# Pairing a minibinder with a strand of an IrrE N-terminal-like protein

A lone arginine stands out among the mostly small or nonpolar residues of this site, on an IrrE N-terminal-like domain-containing protein from Streptosporangiales. The binder is an 81-residue minibinder. All structures and binding effects here are computed, not measured.

Target: MTLSAVPRALGTRLAAHLDGGLVIGVGAVPDLPGFETLRGVALPVQEGGWEHSAGIYDPGRHRIGVGSVPSPSISVMGHELGHAMDHLEDMPSRGAFWSHLHDLRAAHLAPPFRQDVAELYAEAFACVLTRRARRLIALFGDEDAAQRAYLWFSGRYGIG

Starting binder: MSEKSKEIVEEFKRKIMNGEEVNIAFLLKGGRVFVYLSEPGEKLHVLEIDKETFINLSSVVAKYIGPEIKDPIEMREQELN

Modelled complex:
Amino acid sequence: MTLSAVPRALGTRLAAHLDGGLVIGVGAVPDLPGFETLRGVALPVQEGGWEHSAGIYDPGRHRIGVGSVPSPSISVMGHELGHAMDHLEDMPSRGAFWSHLHDLRAAHLAPPFRQDVAELYAEAFACVLTRRARRLIALFGDEDAAQRAYLWFSGRYGIG
Amino acid sequence: MSEKSKEIVEEFKRKIMNGEEVNIAFLLKGGRVFVYLSEPGEKLHVLEIDKETFINLSSVVAKYIGPEIKDPIEMREQELN
């Protein structure tokens, strides 16, 4: 269901990494079982904190939470899987390719993506996983940058 | 799954389809599936469910509660056109 676009080998790696489980439910992140303590906790970029968030990847527990509140992301599950993949792969979002791509486009990125390259990586992963080319282009504001991100993900993970 | 668990799931499916406010979450862990079900202010049910029940209930939730739970892969290329 939620992992059907993920190639089998990648899905096996993600499932093994996510040994804290996947929580999928109604509400915002603090409404999800196991995430209640985030109620009232601020987010660095987002006003209103976790009460307005639809998803979370918890690297300490290797656990994803996905709620149902509206989100600007193309896919909340895809976005959080992107964070899990980033963590599993020892943070390629902070490696040379993504740092350079981020520097190149930083002035044109919406604030969450400008302020945190891991957010850019996760949303780009979601766009490629869901085959939303126009959303990927819109994310970077540039076709060439989007193509570079696409080729990086498709070459490395076989998604897209 | 017990008959009691099946009755609770069917009750909540009806509530969801009728637009009643429910709290629902799935935990997928270690190849097992659990569902958390409650009405606001009422008893919380935590039930282990089988895969058939998970598929059926999750599709009801996706249909009646929120587009964010919808499988984005089924909406891919044909919605981009």

The binder's first strand pairs with a target strand, I24, F26 and L28 making backbone hydrogen bonds to target V26, I24 and L22, respectively. Residues are the binder's unless marked as the target's. Each variant is compared with the reference, the best design so far.

## D71E

D71, in the third helix, only grazes target M1 and S4. Against the target, D71E makes for a better predicted binder and is kept. The pose shifts, E71 hydrogen-bonds to target S75, and P72 settles against target I24 and M77. The extra methylene probably brings the carboxylate within reach of the serine.

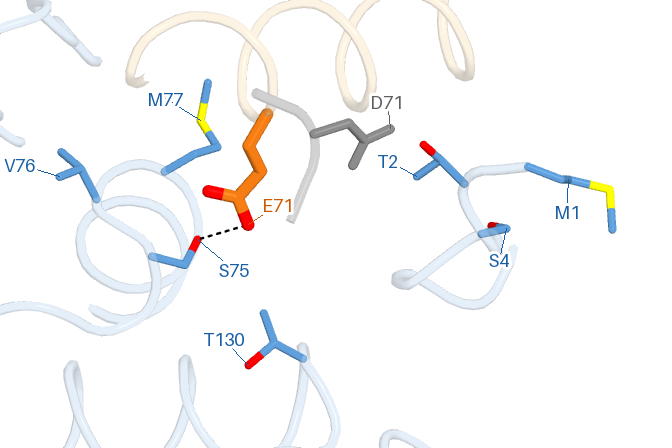
D71E near target M1, S4 and S75, with the old side chain gray, the new one orange and target residues blue. Each close-up shows one of several predicted models, with close polar atoms joined by dashes; some don't hold up in repeat predictions, and the text doesn't count them.

## F26V

F26 sits in the first strand, its backbone bonded to target I24. With F26V, predicted binding drops steeply, and the swap is discarded. The variant cannot be placed reliably on the target. Valine generally suits strands, so the missing ring may matter for supporting the binder's own fold.

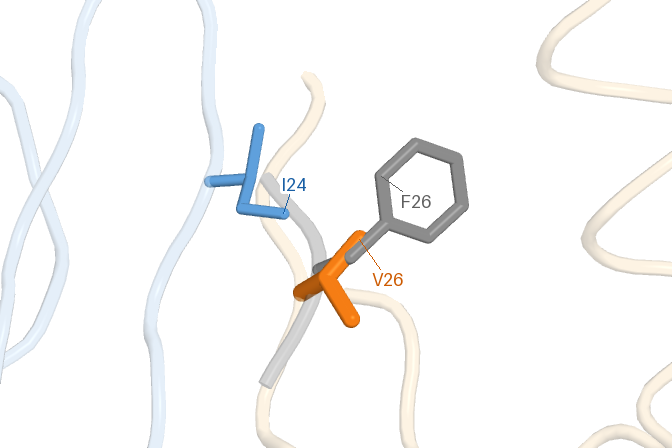
F26V beside target I24, with the variant overlaid on the reference pose.

## E68F+E71D

In the third helix, E68 rests against target S68 and E71 bonds to target S75. This variant's affinity is estimated to be lower than that of the reference, which stands. F68 spreads over target I24, G25, V26 and S68, but the pose shifts, the serine bond disappears, and I24 and I65 leave target V26. These losses plausibly outweigh the new packing, though neither swap can be blamed alone.

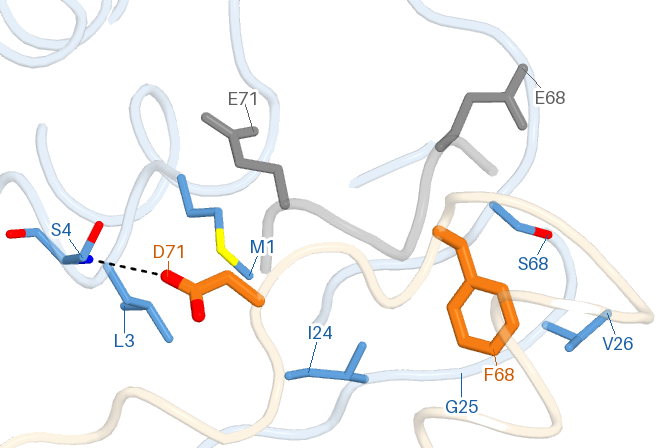
E68F+E71D with target M1, I24, G25, V26 and S68.

## A25E+G66T

A25, in the first strand, lies against target P33, while G66 occupies a loop with no lasting target contact. A25E+G66T is expected to lower affinity sharply and is not kept. No dependable pose emerges. A carboxylate may be too large and polar beside the proline, or threonine may strain the loop.

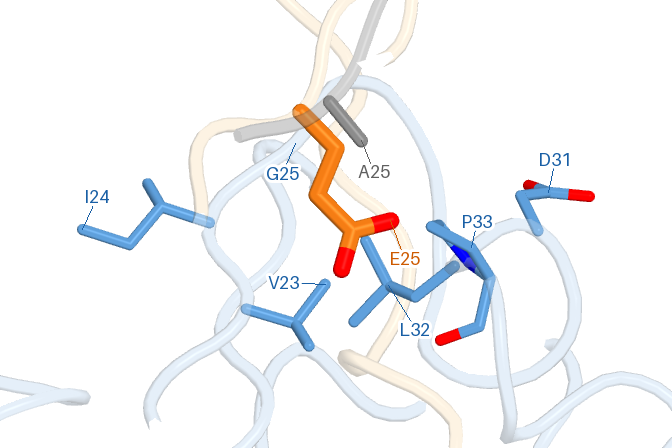
A25E overlaid on the reference pose, near target V23, L32 and P33.

## I73F+E79F

Both positions are in the third helix, where I73 brushes target I24 and E79 has no consistent partner. I73F+E79F makes for a better modelled binder and becomes the reference. Neither ring touches the target steadily at this stage; I69 gains target S68, and R76 loses target L22. The contacts do not explain the improvement.

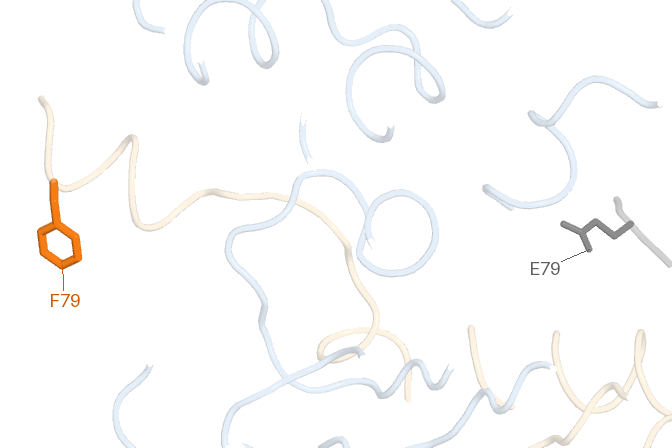
E79F, with the earlier binder overlaid on the new pose and no target residue near enough to draw.

## L27E+G66A

L27, in the first strand, touches target G21, and loop residue G66 still lacks a partner. With L27E+G66A, predicted binding goes up, and both swaps carry forward. E27 lies along target V23 and forms a salt bridge with target R63, the lone arginine, while A66 just skims target V26 and S68. Charge pairing is an attractive explanation, especially with K29 near that arginine, but the alanine may also contribute.

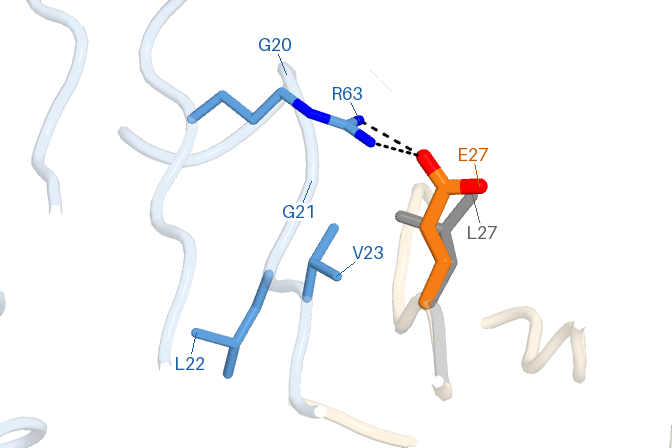
L27E with target G21, V23 and R63.

## I69L

I69, in the third helix, contacts target S68. The I69L variant's affinity is estimated to be higher than that of the reference, which it replaces. L69 covers target I24, G25 and V26 as well as S68. Further along, R76 meets target L22 and I24, and F79 meets target L81. Moving the side chain's branch outward by one carbon apparently lets the helix sit better against the target strand.

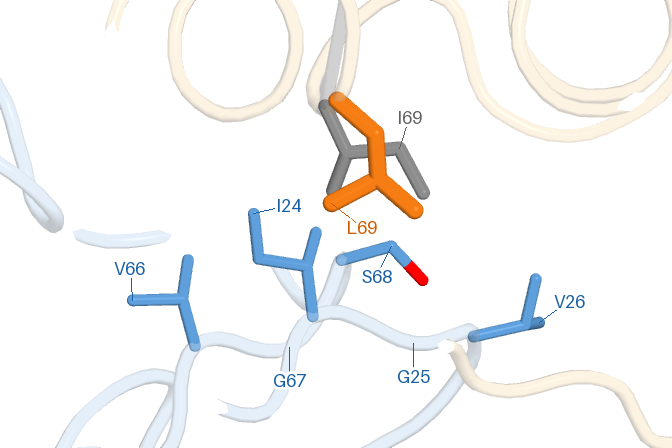
I69L with target I24, G25, V26 and S68.

## F26S+L69Y

F26 pairs with target I24, and L69 covers target I24 to V26 and S68. F26S+L69Y is expected to lower affinity greatly, so the reference stays. S26 keeps the backbone bond, but the pose shifts and Y69 lies on target G67 and S68, off the strand. E71 loses its hydrogen bond and R76 its strand contacts. Tyrosine may be too bulky, and serine may leave the fold undersupported.

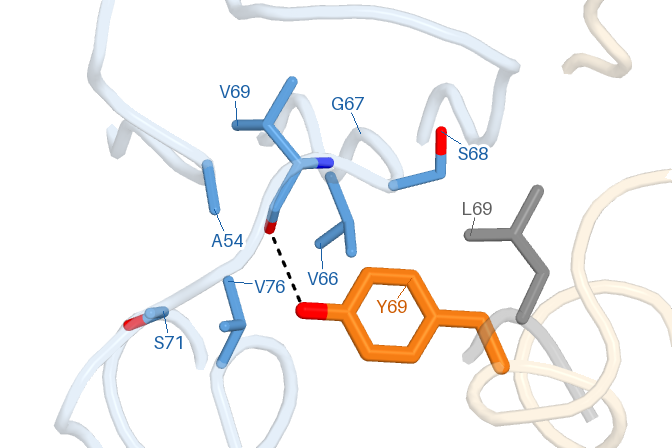
L69Y with target V66, G67 and S68.

## A25M+F73L

A25 touches target P33, and F73 by now rests on target I24. A25M+F73L makes for a much worse predicted binder and is set aside. M25 adds target G25 and L32, and L73 retains target I24, but I24 and I65 lose target V26 and L69 loses target I24. The long methionine may wedge the surfaces apart, although its effect is not isolated.

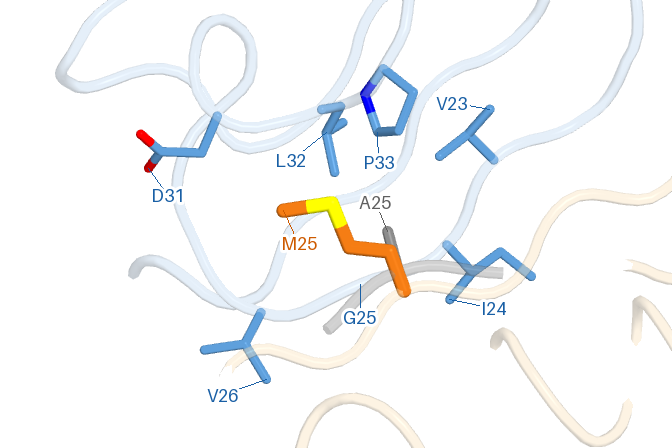
A25M with target G25, L32 and P33.

## K29H+P72L

K29, in the first strand, lies over target G20 and G21, near the like charge of target R63. P72, in the third helix, nestles against target I24, V66 and M77. With K29H+P72L, computed binding falls a long way, and neither swap is kept. H29 adds a hydrogen bond to the backbone of target D19, and L72 keeps proline's partners, yet L69, E71 and R76 each lose a contact. The larger leucine may unseat the helix.

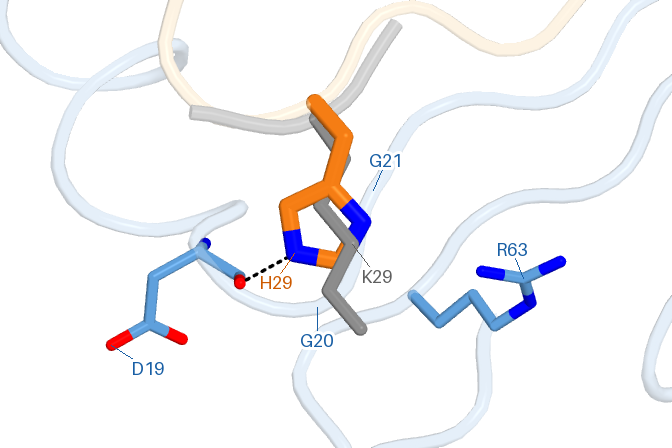
K29H with target D19, G20, G21 and R63.

## V61F+E71H

V61, in the second helix, scarcely reaches target V26, while E71 bonds to target S75. The variant's affinity is estimated to be below that of the reference, which remains. F61 meets target G25 and V26, and H71 trades the serine bond for contact with target L3. The third helix gains contacts further along, but I24 and I65 lose target V26. Crowding there, or the lost bond, could be responsible.

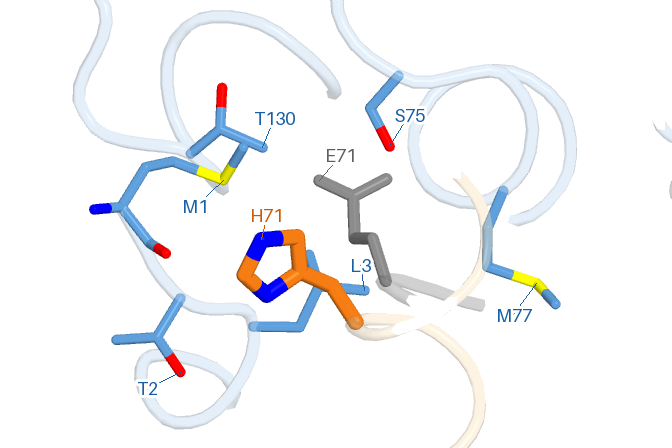
E71H with target L3, S75 and M77.

## L69K

L69 spans target I24, G25, V26 and S68. L69K in the binder is expected to lower affinity severely and is dropped. In a shifted pose, K69 retains only target S68, F73 moves onto target G25 and V26, and E71 loses its hydrogen bond. This largely nonpolar patch probably cannot repay the cost of stripping water from a charged amine.

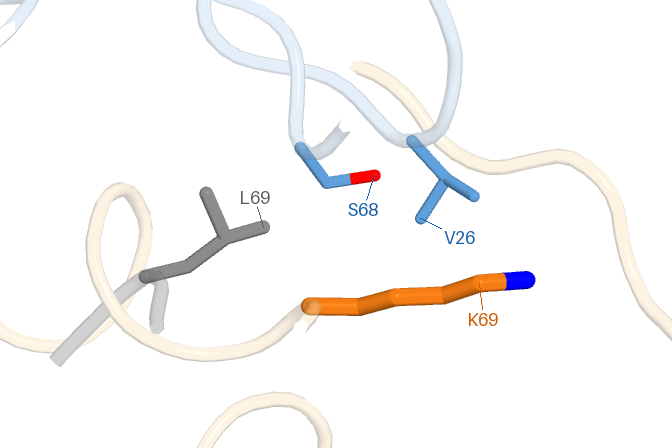
L69K near target V26 and S68, with the earlier binder overlaid on the new pose.

## I24Y+Y36F

I24 both bonds to and leans against target V26, and Y36, in the second strand, touches target P33. I24Y+Y36F makes for a far worse modelled binder and is not adopted. Both new residues preserve those interactions, while F79 loses target G11. So small a change in contacts leaves the large penalty unexplained.

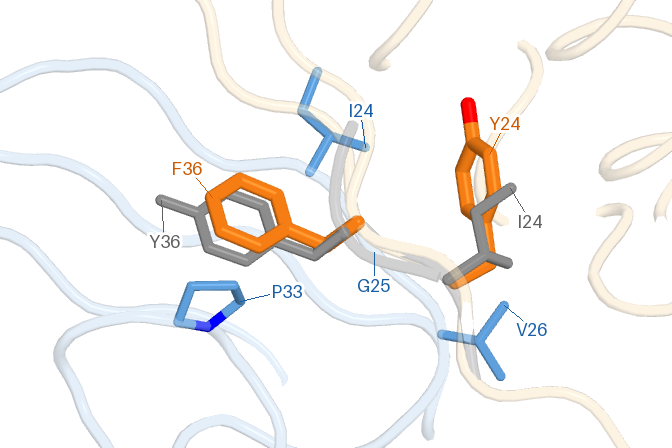
I24Y+Y36F with target I24, G25, V26 and P33.

## F73W

F73 leans on target I24 from the third helix. With F73W, predicted binding goes down, so phenylalanine stays. W73 touches the same residue, and the contacts offer no explanation; the larger indole may simply fit less comfortably.

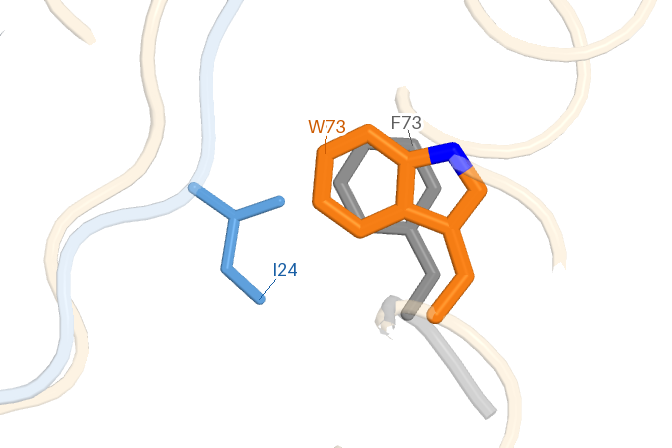
F73W beside target I24.

## I24V+E27F

I24 engages target V26, while E27 touches target V23 and pairs with target R63. This variant's affinity is estimated to be close to that of the reference, which is retained. V24 keeps its backbone bond but loses its packing, R76 leaves target I24, and F27 lies against target V23 and R63. A ring against arginine may substitute for the salt bridge, or the two swaps may offset each other.

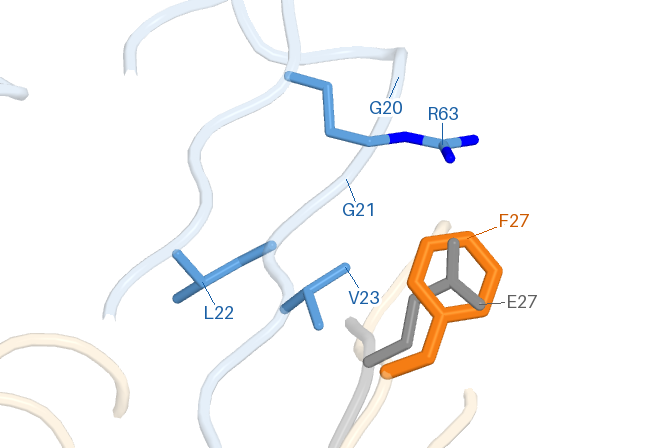
E27F with target V23 and R63.

## A25I+E68L

A25 sits against target P33, and E68 now only grazes target S68. A25I+E68L is expected to lower affinity drastically and is rejected. No trustworthy pose is found. Every variant that enlarges A25 fares much worse, suggesting limited room, though each also carries a second swap.

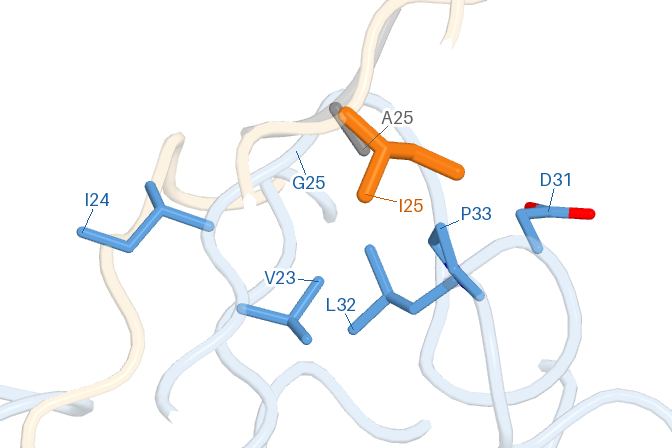
A25I overlaid on the reference pose, near target G25, L32 and P33.

## The resulting design

The best design is the I69L variant, which carries L27E+G66A+I69L+D71E+I73F+E79F relative to the start. Its predicted binding is far better than the starting binder's, and its interface is modelled with confidence.

Final binder: MSEKSKEIVEEFKRKIMNGEEVNIAFELKGGRVFVYLSEPGEKLHVLEIDKETFINLSSVVAKYIAPELKEPFEMREQFLN

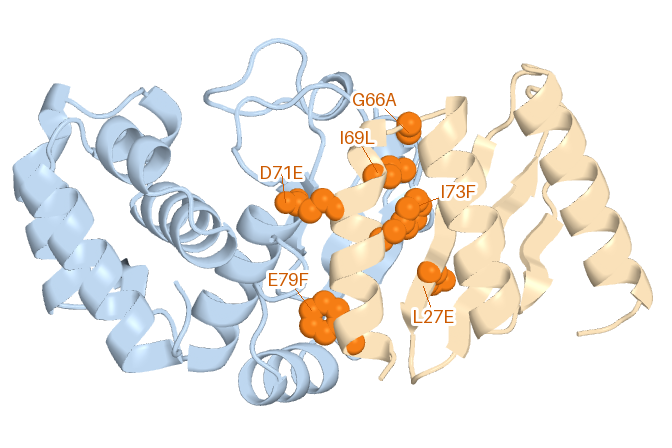
The whole final complex, with the target pale blue, the binder pale orange and side chains that differ from the start as orange spheres.

## What the target wants

The predictions favor backbone pairing through binder positions 24, 26 and 28, with a branched aliphatic residue at 24, a small alanine at 25 against target P33, and phenylalanine at 26. Position 27 can meet target R63 with glutamate or, at least alongside I24V, phenylalanine.

In the third helix they favor closely fitted nonpolar side chains: L69 across the target strand, with P72 and F73 around target I24. F79 extends the final interface to target G11, L14, L22 and L81, while glutamate at 71 supplies the reach to bond with target S75.

The clearest things to avoid are valine at 26, lysine at 69, aspartate at 71 and tryptophan at 73. Paired swaps also caution against extra bulk at 24, 25, 69 and 72. On this surface, a larger side chain often gains local contacts while others are lost and predicted affinity falls.